The target is THO complex subunit 6 homolog, from Percomorphaceae.

Target sequence: TDSRVFQSCARPQYGKWISCLTTDSDWMLCGGGPSLSLWHLRSLSPTSIFPLTGCQRQTSFYQDMILAVGEGPSVAHCLLGGEVKAQIPCTPQSLNTLQLNTNSAEHRMLTVGGSSNHIDVFTNLSYRAFSLSF

Starting binder sequence: QRVLSLVRFLRRYGESIDIYDWFYRNLRSLVRTSSVVSTRLRRFVDDLERYLESGDEELLREILDYYEREDA

Co-folded model of the target and the binder:
């Protein structure tokens, strides 16, 4: 079980590693090459592996979903059972950061940034509402 | 380099220190990880950090006014 956690998160001798970890209660998200995985911490066992390609750089739990950004130009919306529900295009060709405003139910916003001089803002997680330049 | 759109965003949506903290965290992460970040953005992020550390609403107004005037 523990070896399967490490195998799924992959820290192979070349080019595969854990690039981000996020926890919430008994759950852990492991991002990196080659896939995103969801783990149950009490049993240290994988419950889901998401068919995303590329290195994940930041992940977050949100309600009953998982959000992930990484080497591609999209925010992935994943269901806890392993399905990638959507990949929403963003302005940067590669994404480095994802921030959810969880402090306001009225102004729930997602911001993402990366390899561009823009910050994309989502006021509805299904689509980018606007982009801020700098 | 300009931060005017960031200032205008914060004036429109920044109804509480929590919103400034959330946006600051996004900007800080970007400054740490992106090759396209200007010196002006780095300075803006540092100024926002000063506001967040103090909770001084007058300081916030001075920061936003400064950057808006300089970029307008």
């Amino acid at each position: 079980t523990d070896s399967r956690v490490f195998q799924s998160c992959a820290r192979p001798q070349y080019g595969k590693w854990i690039s981000c970890l996020t926890t919430d209660s008994d759950w852990m998200l492991c991002g990196g090459g080659p896939s995103l995985s969801l783990w149950h911490l009490r049993s240290l066992s994988p419950t889901s592996i998401f068919p995303l390609t590329g290195c994940q750089r930041q992940t977050s739990f949100y309600q009953d979903m998982i959000l992930a950004v990484g080497e591609g130009p999209s925010v992935a919306h994943c269901l806890l059972g392993g399905e990638v529900k959507a990949q929403i295009p963003c302005t940067p060709q590669s994404l480095n950061t994802l921030q959810l405003n969880t402090n306001s139910a009225e102004h729930r916003m997602l911001t993402v940034g990366g390899s561009s001089n823009h910050i994309d803002v989502f006021t509805n997680l299904s689509y980018r509402a606007f982009s801020l330049s700098f | 380099q300009r931060v005017l759109s960031l200032v205008r965003f914060l004036r429109r949506y920044g109804e509480s220190i929590d919103i400034y903290d959330w946006f600051y965290r996004n900007l800080r992460s970007l400054v740490r990880t992106s090759s396209v970040v200007s010196t002006r953005l780095r300075r803006f992020v540092d100024d926002l950090e000063r506001y967040l550390e103090s909770g001084d609403e007058e300081l916030l107004r001075e920061i936003l006014d400064y950057y808006e005037r300089e970029d307008a």

Every structure and every effect on binding described here comes from computation rather than experiment.

## Candidate 1

Binder W22, in helix 2, lies against target Q99, L100, N101, M109 and T111 and hydrogen-bonds to the Q99 backbone. Binder L27 grazes target I119. Is W22T with L27V an upgrade or a downgrade?

A predicted downgrade, with no reliable bound arrangement. Threonine probably cannot replace the broad indole ring, though L27V may contribute. The starting design remains the running best.

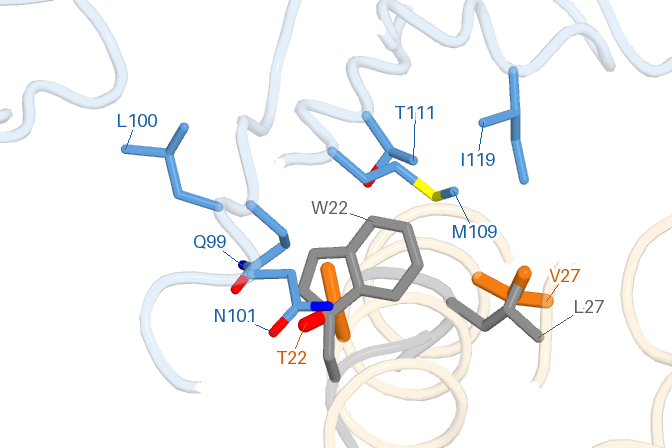
W22T and L27V near target Q99, M109 and I119, with old side chains gray, new ones orange and target residues blue. Dashes in these pictures mark polar contacts in a single prediction; the text goes by what most predictions agree on, which may be fewer bonds.

## Candidate 2

At the binder's tip, Q1 has no lasting target contact and R2 brushes target S133 and F134. Do Q1E and R2Q improve binding?

No, the prediction is a regression, and the binder's placement becomes uncertain. Such faint original contacts do not explain why.

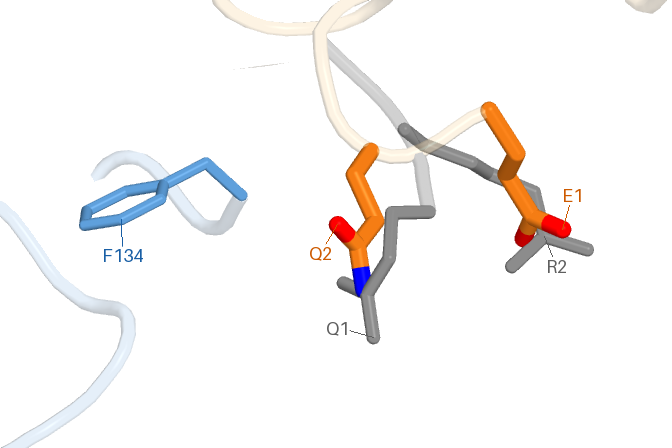
Q1E and R2Q with target F134.

## Candidate 3

Binder Y13, in helix 1, rests on target M109 and F130, while binder L30, in helix 2, meets target G113, G114, I119 and F134. Good or bad for binding: Y13G with L30S?

Predicted to be bad, with no convincing complex. Both changes remove hydrophobic bulk, and glycine may also loosen the helix.

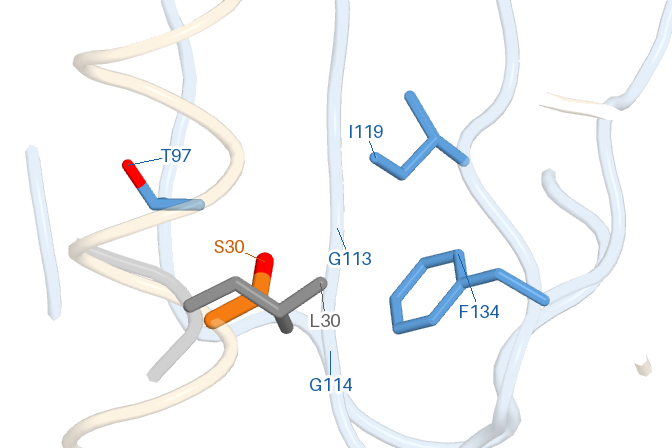
L30S near target G113, I119 and F134.

## Candidate 4

Binder W22 covers the target patch around M109, and binder N26, a turn away, touches target Q99 and hydrogen-bonds to T111. Is W22L with N26Y an upgrade or a downgrade?

A computed downgrade, without a dependable docking position. Losing the indole could be responsible, as could fitting in tyrosine; the pair cannot be separated.

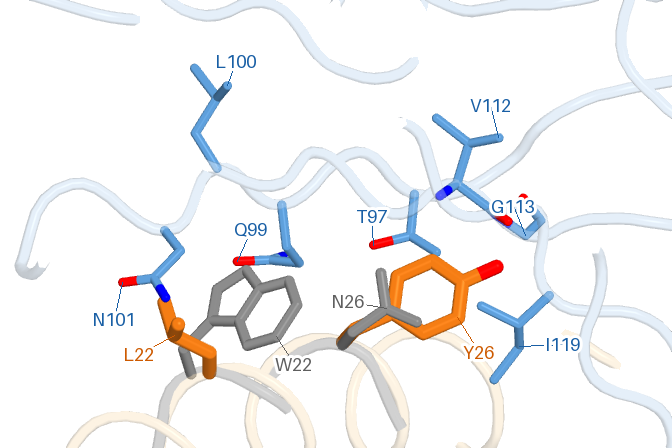
W22L and N26Y, overlaid on the earlier pose, near target T97, Q99 and N101.

## Candidate 5

Binder Q1 holds no steady contact, and E15, in a binder loop, only skims target H107. Do Q1D and E15F improve binding?

No, they give a modelled regression and no trustworthy placement. The old contacts offer little explanation.

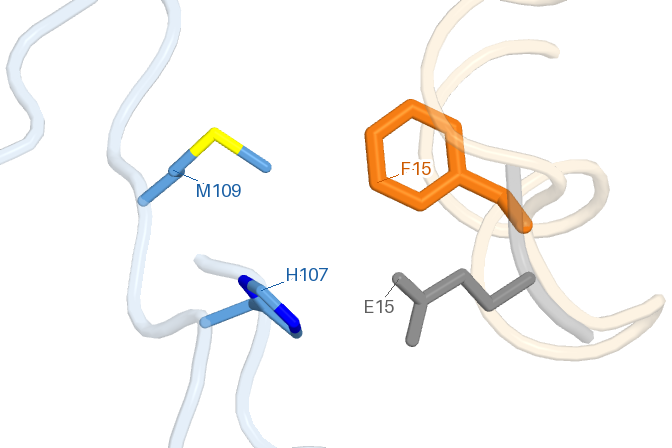
E15F, overlaid on the earlier pose, near target H107 and M109.

## Candidate 6

Binder F9, in helix 1, nestles among target M109, V121, F130 and L132, while binder N26 hydrogen-bonds to target T111. Good or bad for binding: F9M with N26A?

Bad, by prediction, and no clear complex emerges. Methionine may fill the hydrophobic patch less well than a ring, and alanine gives up side-chain hydrogen bonding.

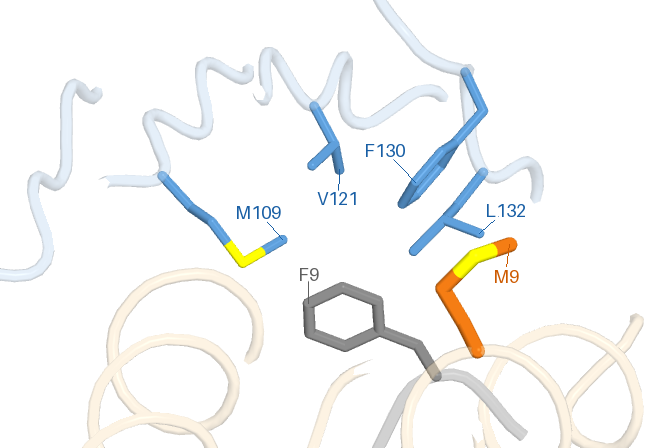
F9M among target M109, V121, F130 and L132.

## Candidate 7

Binder L6, in helix 1, contacts target L132 and F134. Binder S29, in helix 2, touches and hydrogen-bonds to target T97. Is L6I with S29T an upgrade or a downgrade?

A large predicted upgrade, and the new running best. I6 keeps the same partners, and T29 touches T97 without the hydrogen bond. Binder N26 now bonds to T97, while binder S5 gains contact with target L132 and a hydrogen bond to S133. The beta-branched side chains may seat the helices more snugly, but neither change can be credited alone.

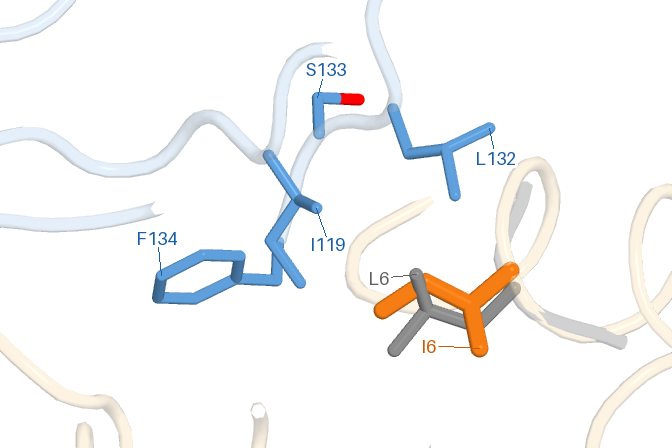
L6I near target L132 and F134.

## Candidate 8

Binder R2 brushes target S133 and F134. Binder N26 hydrogen-bonds to target T97 and T111 and touches Q99. Do R2Q and N26H improve on the running best?

No, a regression is predicted. Q2 meets F134, and H26 reaches target V112 and I119, bonding to T111 but no longer to T97. Binder S5 loses its recent gains and binder I6 leaves F134, which may outweigh the added packing.

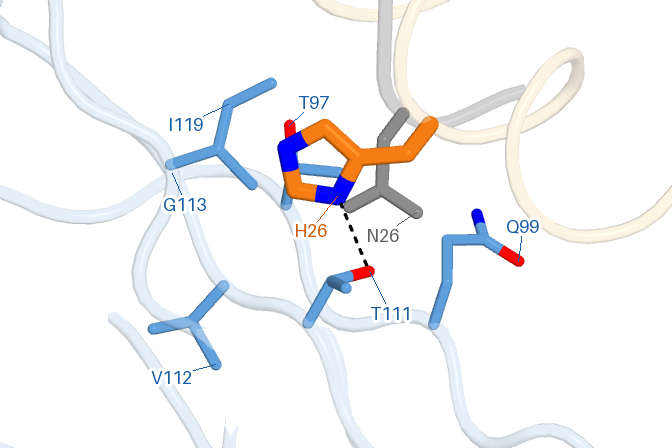
N26H near target T97, T111, V112 and I119.

## Candidate 9

Binder I6 sits against target L132 and F134, and binder R25, in helix 2, grazes target T97 and Q99. Good or bad for binding: I6F with R25L?

Very bad, in the prediction. F6 adds target I119 and S133, and L25 leans on Q99, but hydrogen bonds from binder S5 to S133 and binder N26 to T97 disappear. The extra bulk may push neighbours out of position.

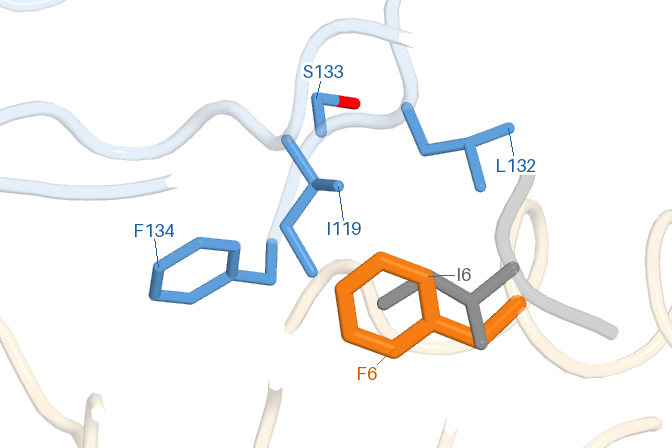
I6F near target I119, L132, S133 and F134.

## Candidate 10

In binder helix 2, F23 covers target T111, I119 and L132, and L30 meets target T97, G113, G114, I119 and F134. Is F23K with L30I an upgrade or a downgrade?

A modelled downgrade. K23 finds no stable partner, I30 loses T97 and G114, and hydrogen bonds from binder S5 and E15 are lost. Charged lysine probably suits this greasy surface poorly, and isoleucine's shape may add to the cost.

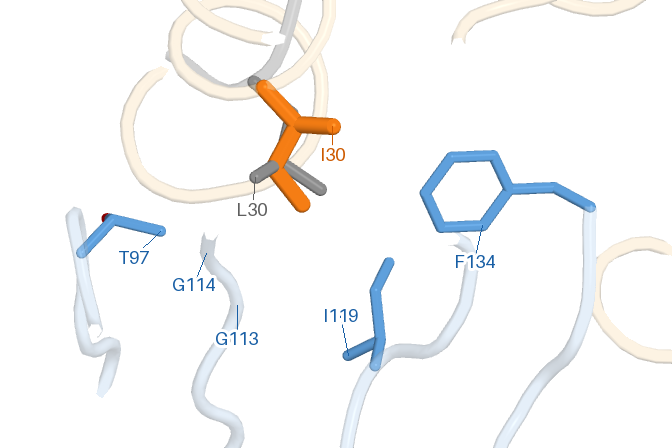
L30I near target T97, G113, G114, I119 and F134.

## Candidate 11

Binder Q1 has no regular partner, while binder N26 hydrogen-bonds to target T97 and T111 and touches Q99. Do Q1G and N26F improve binding?

Yes, a large predicted improvement, and this becomes the running best. F26 gives up those hydrogen bonds but spreads across target T97, Q99, T111, V112, G113 and I119. Binder T33 gains a backbone hydrogen bond to target N96, although binder I6 slips off target F134. G1 only grazes F134, so a flat, nonpolar ring covering the target's strands is the likelier cause, though it is not tested alone.

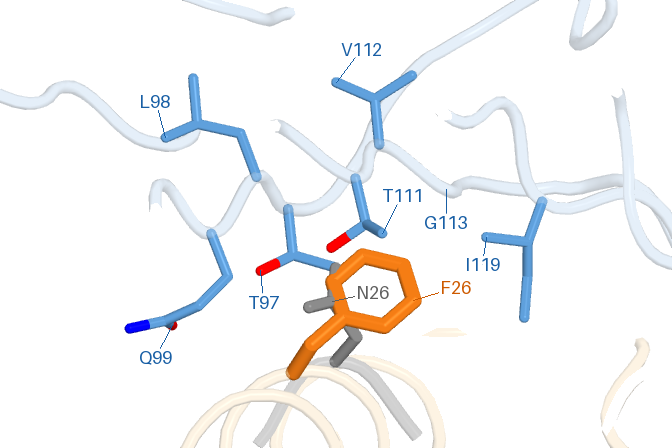
N26F near target T97, Q99, T111, G113 and I119.

## Candidate 12

Binder I6 touches target L132. Binder W22 bonds to the target's Q99 backbone and covers Q99, N101, M109 and T111. Good or bad for binding: I6Q with W22H?

Predicted to be very bad. Q6 hydrogen-bonds to the backbone of target S133, and H22 stays on its patch, bonding to target T111 and the N101 backbone. The new polar bonds probably fail to repay the lost hydrophobic burial.

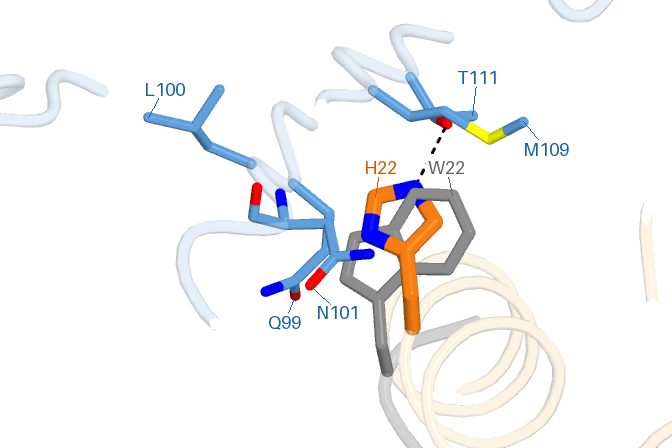
W22H near target Q99, N101, M109 and T111.

## Candidate 13

Binder E15 touches target H107 and lies near the similarly charged E106. Binder I19, in helix 2, skims target N101 and H107. Is E15R with I19T an upgrade or a downgrade?

Neither; it is a predicted sideways move, and the running best stands. Neither new residue keeps a steady target contact. Relief from charge repulsion may offset lost packing, or both may matter little.

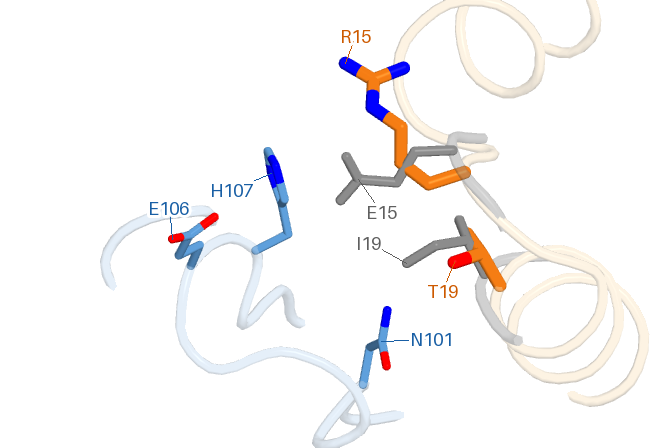
E15R and I19T with target N101, E106 and H107.

## Candidate 14

Binder I6 rests on target L132, and binder I19 lightly touches target N101 and H107. Do I6Q and I19L improve binding?

No, the computed result is a regression. Q6 only brushes target L132, S133 and F134, and L19 brushes target N101 and M109. Binder R2 and L4 form backbone hydrogen bonds with target S131, while binder S5 loses its hold. A polar residue at position 6 may let this end of the binder rearrange.

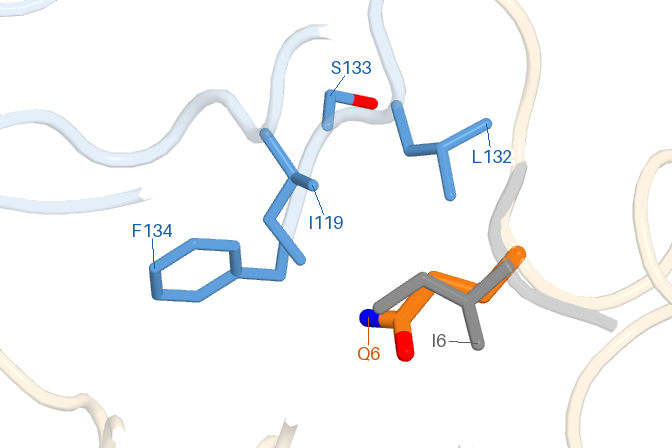
I6Q near target L132, S133 and F134.

## Candidate 15

Binder I6 contacts target L132, and binder L30 lies against target T97, G113, I119 and F134. Good or bad for binding: I6V with L30N?

Bad, as modelled. V6 and N30 make only glancing contacts, although binder T33 gains a hydrogen bond to T97. A shorter side chain at 6 and a polar one at 30 probably leave the hydrophobic surface poorly covered.

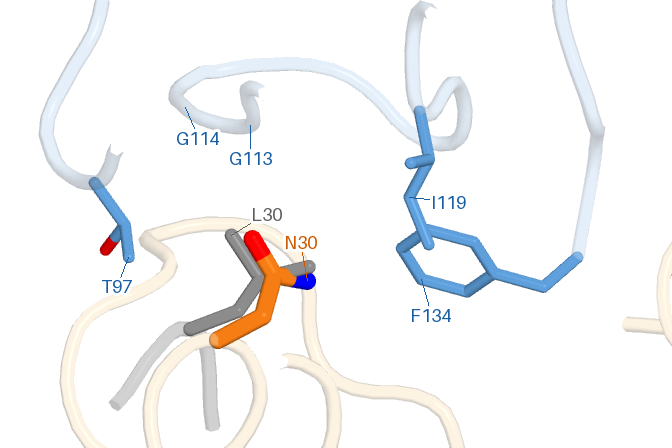
L30N near target T97, G113, I119 and F134.

## Candidate 16

Binder E15 sits against target H107 and near E106, while binder I19 grazes target N101 and H107. Is E15N with I19L an upgrade or a downgrade?

Neither; predicted binding is about the same, and the changes are not kept. N15 skims E106, and L19 skims target N101 and M109. Both positions appear peripheral, which points to I6Q as the likelier problem in candidate 14.

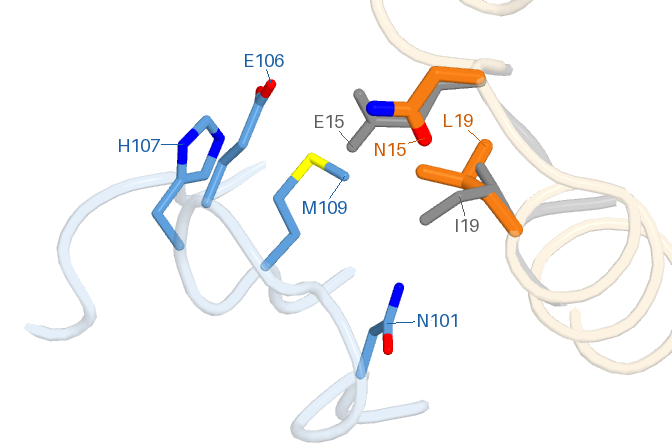
E15N and I19L with target N101, E106, H107 and M109.

## The resulting design

The overall best is candidate 11, which carries Q1G, L6I, N26F and S29T. It is predicted to bind far better than the starting design, with a confidently modelled interface.

Final binder sequence: GRVLSIVRFLRRYGESIDIYDWFYRFLRTLVRTSSVVSTRLRRFVDDLERYLESGDEELLREILDYYEREDA

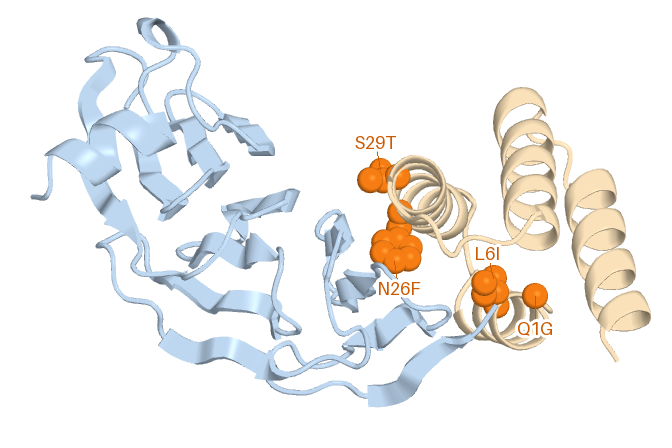
The whole final complex, with the target pale blue, the binder pale orange and side chains that differ from the start as orange spheres.

## What this target wants

The predictions favor hydrophobic coverage of the target's strands. In binder helix 2, that means tryptophan at 22 beside target Q99 and M109, phenylalanine at 23 and 26 around target T111, threonine at 29 on target T97, and leucine at 30 against target I119 and F134. In binder helix 1, they favor isoleucine at 6 on target L132, aromatic rings at 9 and 13 over target M109 and F130, and serine at 5 bonding to the backbone of target S133. Because the changes come in pairs, these individual preferences are inferences.

Binder positions 15 and 19 look fairly tolerant, though the candidate with E15F fares worse. The predictions argue against shrinking 22, making 6, 23 or 30 polar, and putting a bulky ring at 6. Extra contacts or hydrogen bonds are no guarantee of better predicted binding when they disturb the existing hydrophobic fit.